Our starting design is a 122-residue nanobody, modelled against the β-sheet of elongation factor 1-beta from Methanococcales.

The nanobody: EVQLVESGGGVVQPGRSLRLSCAASGFTFSDYIMHWVRQAPGKGLEWIGNIWPGGFTYYNPSLKSLVTISRDDSTNTLYLQMNSLRAEDTAIYYCARNNWDRRTGRATLDSWGKGTLVTVSS

The target: MATVIAKIKAMPTSPEINKETLKESLKELVEKFGAKCRGVIDEPLAFGLYSVFIMVEMEEQEGGMDPIEEAMNALDDVESAEVVELSLV

Predicted complex (target, then binder):
């Protein structure tokens, strides 16, 4: 089986960025990659800061997760995005 | 040393239910995605499903209605509940620990138990 689920953590550039808008932007990006969003949540940190976790179902490929991480990091409202967990399915 | 020990297998009649356990030691169980995999006689490995830290589960679509995976992080134990067992569910059932390599983007099952045999016999 060559399908994986990746948990990707994204941080907004500012706590003032609307969390629901950021979640939707990440979901749209995932779908543009031909992957499936299996869920998206946010988690408060402190003083209005939050992180977003998006669960991405996709096929294993050359370059691994680098292309989707690069695309997420290029979004204006994203300070950082990285895969924090990867599982076979 | 990472150890995974399955138990709960045996002979059961078709239509019955069975709960398998996997006792984990030698690592921080609550930090890891855990898998169940089975191998029927003369067949390859069949992935059943996994459970993530925090309890999110993902299943092989062909088995989803028949199985439930759960975990108890306080006792370092993984469970597989199987219902409405059929002769084709006869297999050795393994638990396995997930790992992955950030550089390659590849996930693997890096530690396995020895398995527990389930025989469904009419």

We number each chain sequentially, without an antibody scheme. The binder gathers around the target's final strand. From CDR3, W100 and A107 lie along target residues V83 to L88. From CDR2, W52, F56 and Y58 cover the sheet around target I5 and M55, while binder H35, N50 and N98 hydrogen-bond to target S87.

All the structures and effects on binding here come from prediction, not from laboratory tests. Each variant makes one mutation in the best binder so far, which we call the parent.

## Variant 1: W52->F

We begin in CDR2, where W52 rests against target I5, K7, M55, E85 and S87. With the parent as the baseline, W52->F lowers predicted affinity, so tryptophan stays. The smaller ring reaches the same residues, and binder F56 and R102 gain contacts with target R38 and the V84 backbone, respectively. These contacts do not explain the loss.

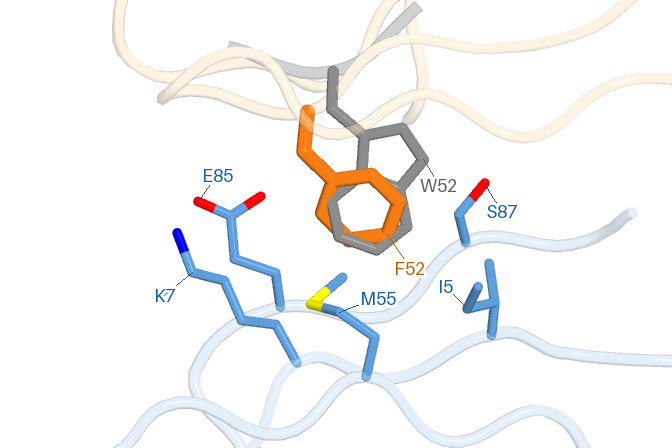
W52->F is shown with the old side chain gray, the new one orange, and target I5, K7, M55, E85 and S87 blue. Each close-up shows one of several predicted models, with close polar atoms joined by dashes; the text goes by what most predictions agree on, which may be fewer bonds.

## Variant 2: N99->T

N99, in CDR3, has no steady contact with the target. The N99->T variant performs better than the parent in the prediction and becomes the new parent. Threonine makes no steady contact either, so any benefit is probably indirect, perhaps from its branched side chain shaping the loop.

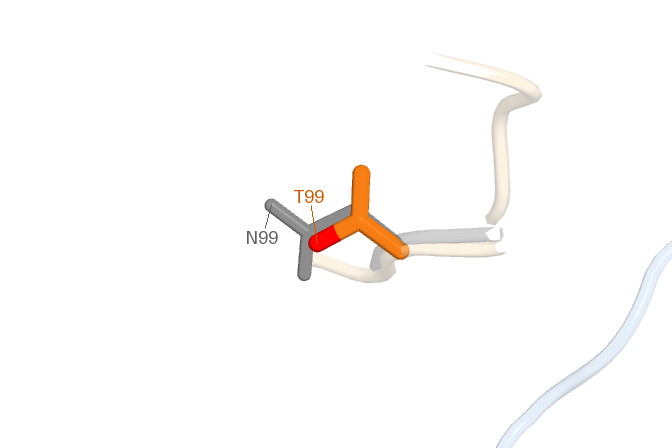
N99->T is shown with no target residue near enough to draw.

## Variant 3: Y58->E

In this parent, Y58 of CDR2 leans on target I5, R38 and M55. The Y58->E variant is predicted to bind about as strongly as the parent, and we keep tyrosine. Glutamate still touches I5 and forms a salt bridge with R38, while binder N98 loses its hydrogen bond to target S87. The charge pair may offset the lost aromatic packing.

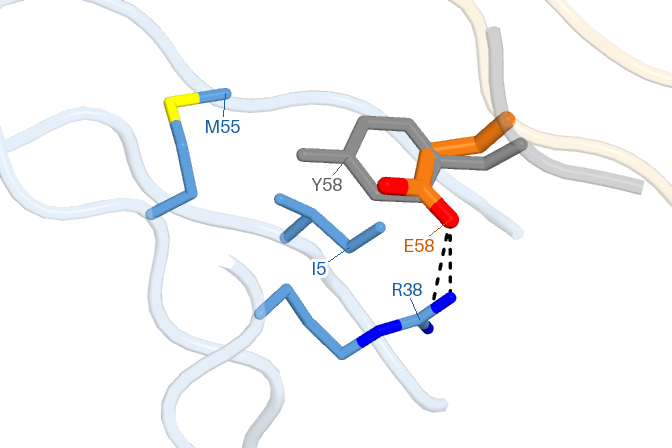
Y58->E appears beside target I5, R38 and M55.

## Variant 4: W52->Y

Now binder W52, over target I5, K7, M55, E85 and S87, becomes tyrosine. The modelled interaction weakens, and the parent stands. Tyrosine keeps those neighbours and hydrogen-bonds to the I5 backbone, and binder P53 gains contact with E85. However, binder I33 and W100 lose interactions with E85, and N98 loses its bond to S87. Accommodating the hydroxyl may cost more nearby than it earns.

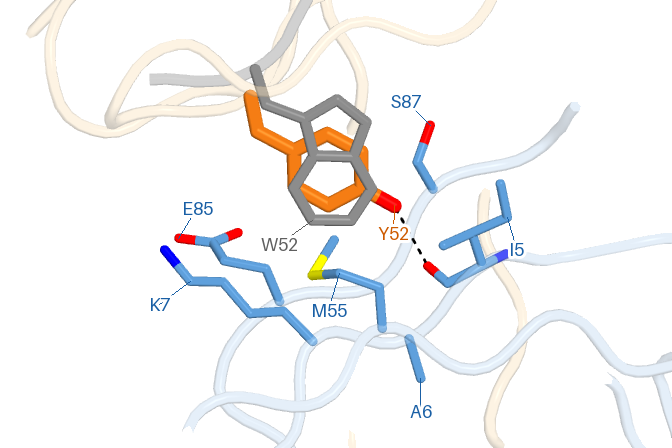
W52->Y is drawn among target I5, A6, K7, M55, E85 and S87.

## Variant 5: A107->H

A107, in CDR3, nestles against target L86, S87 and L88. The A107->H mutant is expected to bind far less avidly than the parent. It cannot be placed reliably on the target, so we have no new contacts to read. An imidazole ring is probably too bulky for a space that suits a methyl group.

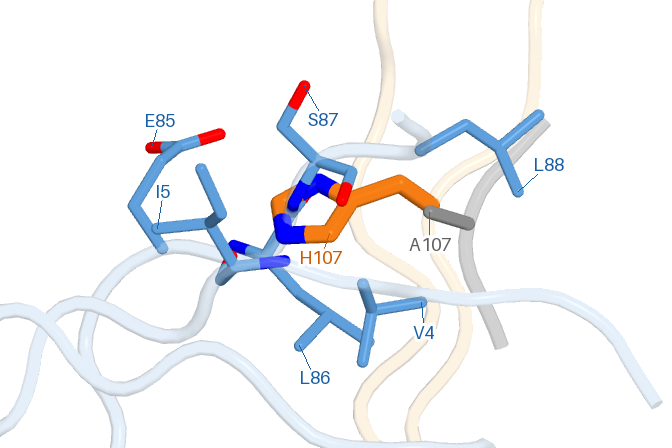
A107->H is laid onto the parent's pose near target V4, I5 and E85 to L88.

## Variant 6: W52->F

We return to W52->F, now with T99 in the binder and the tryptophan still covering target I5, K7, M55, E85 and S87. Relative to this parent, the mutation raises predicted affinity, and we carry F52 forward with T99.

Phenylalanine covers the same patch. Binder I33 loses contact with target E85, and binder N50 and N98 lose hydrogen bonds to the target's L88 backbone and S87, respectively, which hardly explains a gain. But only position 99 separates this from variant 1, so the preferred ring apparently depends on the rest of the binder.

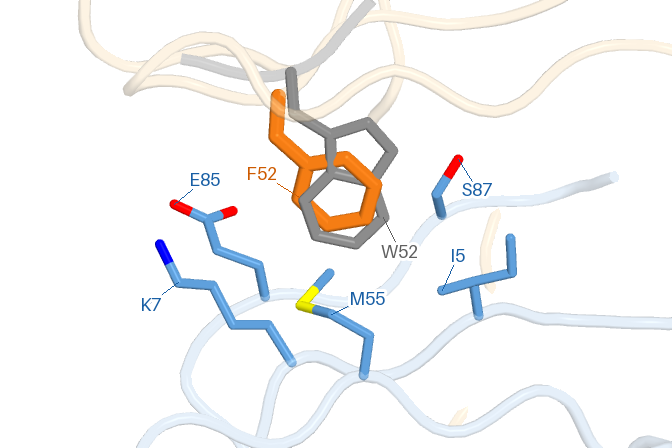
W52->F is seen against target I5, K7, M55, E85 and S87.

## Variant 7: G105->R

G105, in CDR3, only grazes target E60, G64, M65 and L86. The G105->R variant is predicted to perform far worse than the parent. Arginine does form salt bridges with target D66 and E69, and binder F56 gains contact with target R38. Yet binder N98 and A107 both lose their hold on target L88. Replacing a flexible glycine may distort the loop more than new charge pairs can repay.

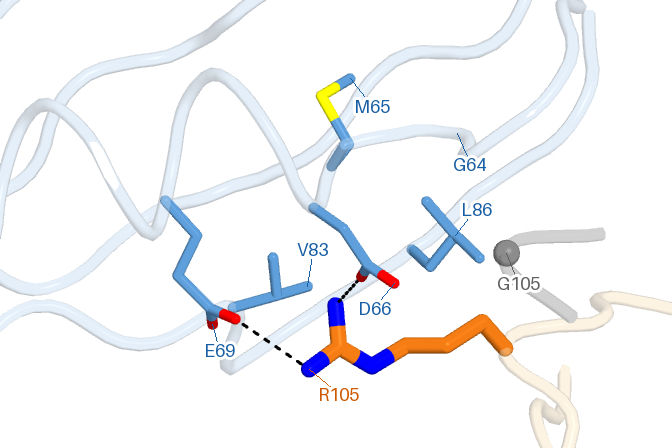
G105->R appears with target G64, M65, D66, E69, V83 and L86.

## Variant 8: L109->G

Further along CDR3, L109 just brushes target L88. The computed binding of L109->G is much weaker than the parent's, and no dependable pose emerges. So light a contact scarcely accounts for this. Leucine may support the loop itself, which glycine would leave floppier.

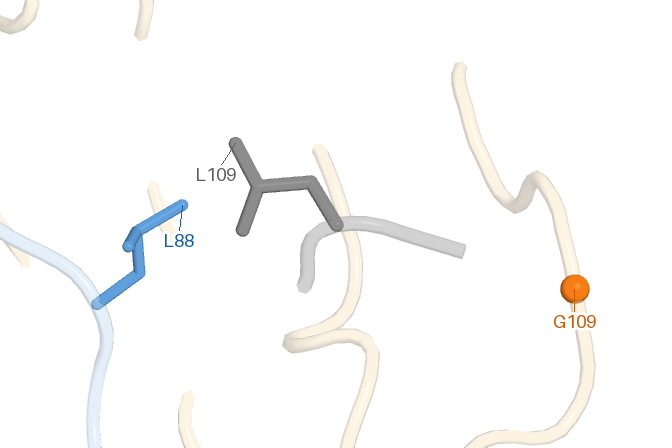
L109->G is overlaid on the parent's pose beside target L88.

## Variant 9: F52->N

Binder F52 spans target I5, K7, M55, E85 and S87, and here it becomes asparagine. The predicted interaction is greatly weakened, leaving the binder's placement uncertain. A small polar amide probably cannot cover the hydrophobic I5 and M55 as the aromatic rings do.

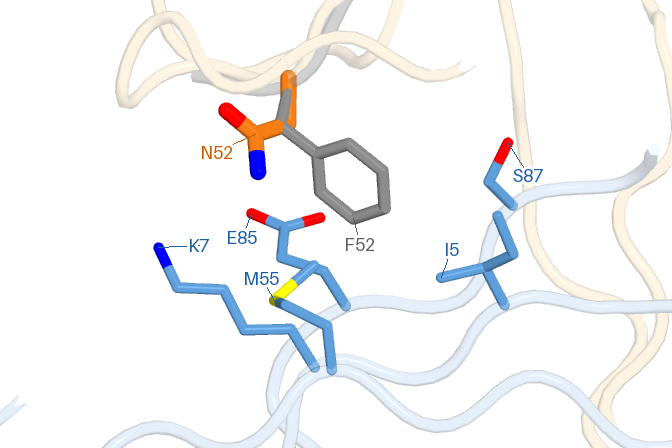
F52->N is set on the parent's pose with target I5, K7, M55, E85 and S87.

## Variant 10: W100->Y

W100, in CDR3, stretches along target V83, V84, E85 and L86. By prediction, the W100->Y mutant should bind far less avidly than the parent. There is no trustworthy complex to inspect, but tyrosine's smaller ring may cover too little of this strand.

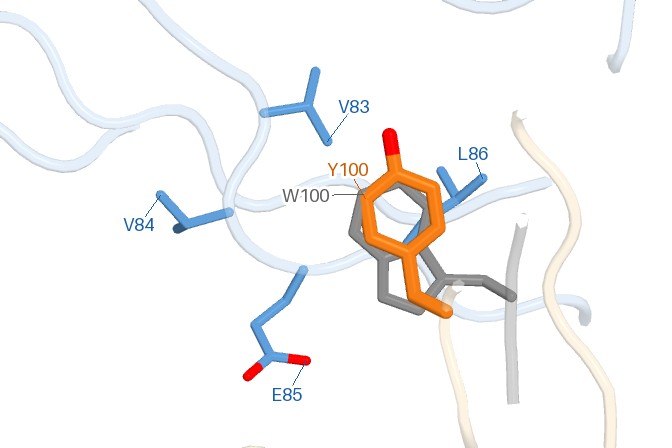
W100->Y is shown along target V83, V84, E85 and L86.

## Variant 11: D31->N

Over in CDR1, D31 makes only glancing contact with target E85. D31->N keeps predicted affinity at about the parent's level, so aspartate stays. Asparagine touches E85 just as lightly. Removing a negative charge near a glutamate might relieve repulsion, but this position seems too peripheral for that to matter.

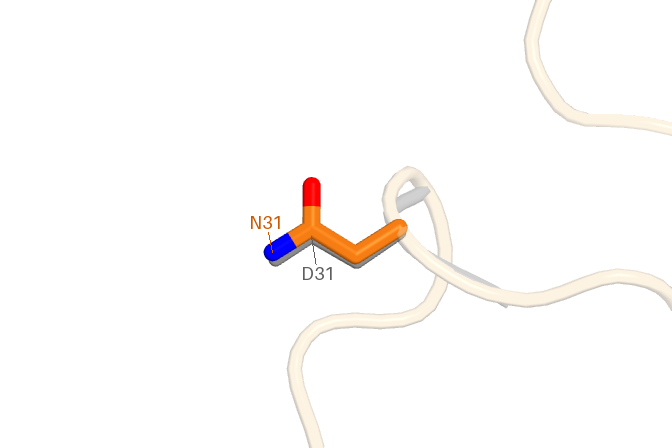
D31->N appears with no target residue within drawing distance.

## Variant 12: W100->M

Back at binder W100, methionine replaces the ring that lies on target V83 through L86. This variant performs far worse than the parent in the prediction, with no reliable binding geometry. Methionine is hydrophobic but slim and flexible. Taken with tyrosine, it suggests that the broad, flat indole matters beyond simply being greasy or aromatic.

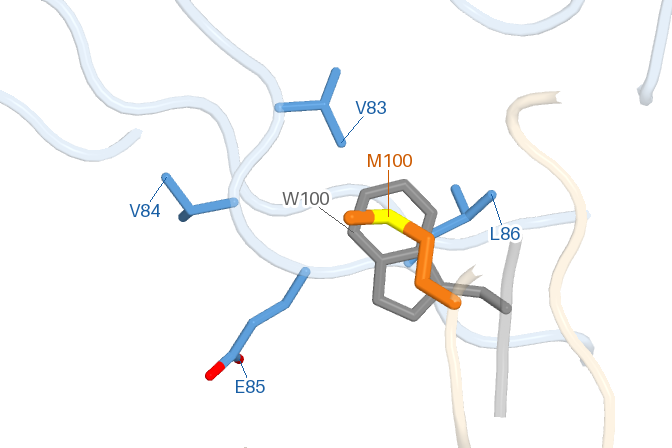
W100->M is drawn beside target V83, V84, E85 and L86.

## Variant 13: I33->Q

I33, in CDR1, sits against target S87. The I33->Q variant is predicted to bind much less strongly than the parent, and its contacts cannot be assigned with confidence. A compact, branched hydrophobic group may fill this spot better than a longer amide that needs hydrogen-bond partners.

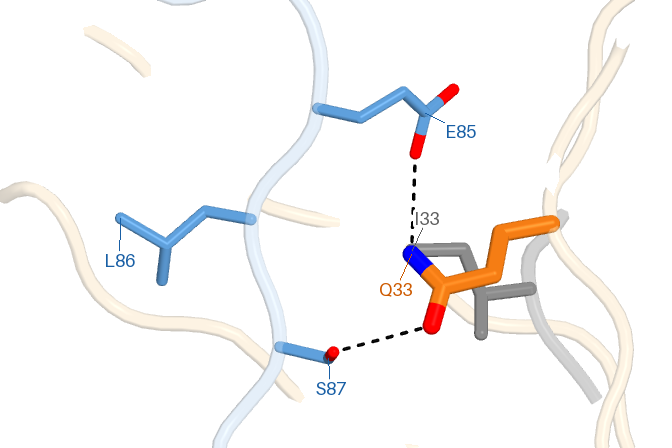
I33->Q is shown near target E85, L86 and S87.

## Variant 14: N98->D

N98, in CDR3, hydrogen-bonds to the target backbone at L86 and L88. With N98->D, the computed interaction weakens sharply, and no convincing pose remains. Asparagine can both donate and accept hydrogen bonds, whereas aspartate ordinarily only accepts. The mutation probably breaks that pairing and buries a charge.

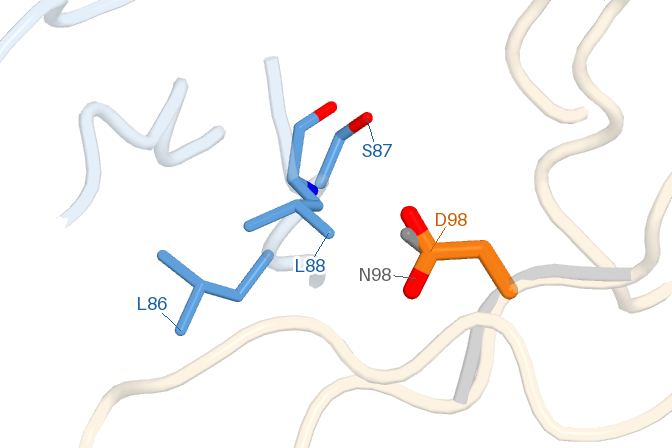
N98->D is placed on the parent's pose by target L86, S87 and L88.

## Variant 15: R102->F

R102, also in CDR3, forms a salt bridge with target E69 and a hydrogen bond to the target's V83 backbone. The R102->F mutant is expected to bind much less avidly than the parent. Its position on the target is unresolved, but phenylalanine can supply neither interaction, which likely accounts for the drop.

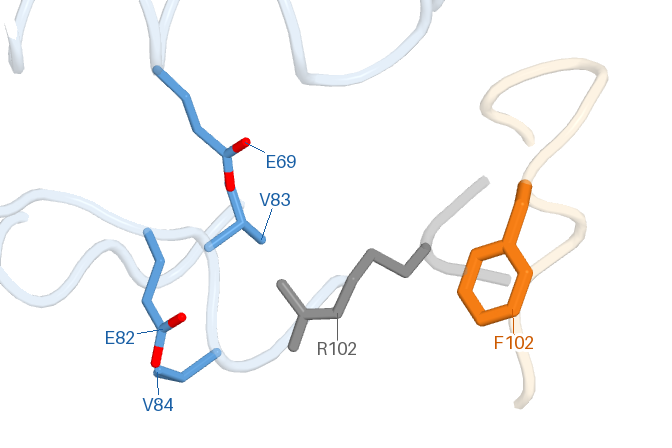
R102->F is laid over the parent's pose with target E69, E82, V83 and V84.

## Variant 16: N98->L

Next, leucine replaces binder N98, the partner of the target's L86 and L88 backbone. Compared with the parent, N98->L greatly lowers predicted affinity and gives no credible complex. Leucine is similar in size, but its side chain cannot hydrogen-bond. Together with aspartate, it points to a need for the neutral amide.

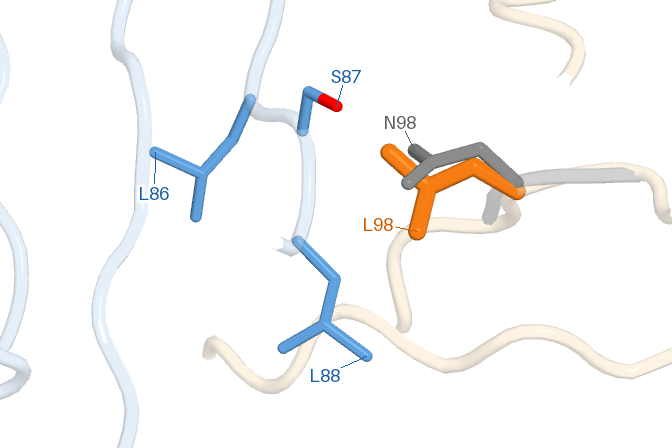
N98->L is superimposed on the parent's pose near target L86, S87 and L88.

## Variant 17: P53->T

P53, in CDR2, rests on target E85. The P53->T variant is predicted to perform better than the parent, and we keep it. Threonine retains that packing and hydrogen-bonds to E85, while its backbone bonds to target K7. Binder I33 also regains contact with E85. The hydroxyl and a less constrained backbone plausibly let the loop engage these charged residues.

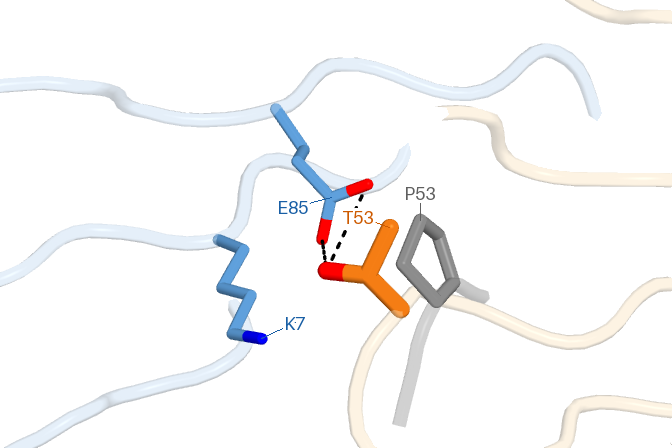
P53->T appears with target K7 and E85.

## What this target wants

The best design carries N99->T, W52->F and P53->T. It has a confidently modelled interface and is predicted to bind far better than the start.

Its sequence: EVQLVESGGGVVQPGRSLRLSCAASGFTFSDYIMHWVRQAPGKGLEWIGNIFTGGFTYYNPSLKSLVTISRDDSTNTLYLQMNSLRAEDTAIYYCARNTWDRRTGRATLDSWGKGTLVTVSS

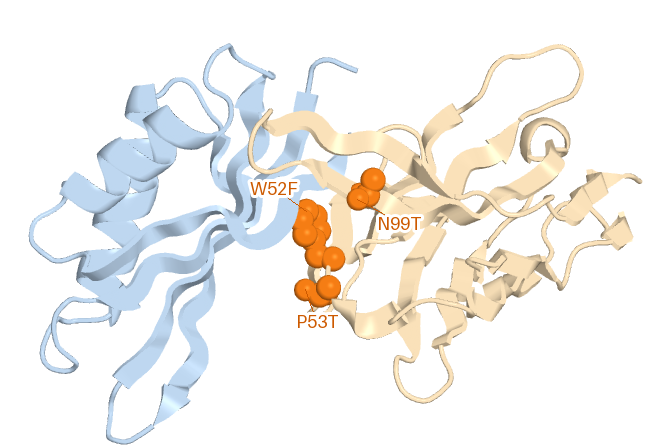
The final complex shows the target in pale blue, the binder in pale orange, and side chains that differ from the start as orange spheres.

The predictions favor a binder that grips the target's final strand. In CDR3, that means an amide at N98 for the strand's backbone, a broad indole at W100, a small side chain at A107, and R102 reaching target E69. Binder I33 supplies compact packing, while H35 and N50 hydrogen-bond to target S87.

Across the sheet, they favor an aromatic ring at binder position 52, preferably phenylalanine once T99 is present, and threonine at 53 to meet target K7 and E85. Binder positions 31 and 58 tolerate the mutations tried.

They argue against bulk at binder positions 105 and 107, losing the amide at 98 or the arginine at 102, shrinking W100, and putting polar amides at 33 or 52. They also favor care with residues such as the binder's T99 and L109, which touch the target little or not at all and still shape predicted binding.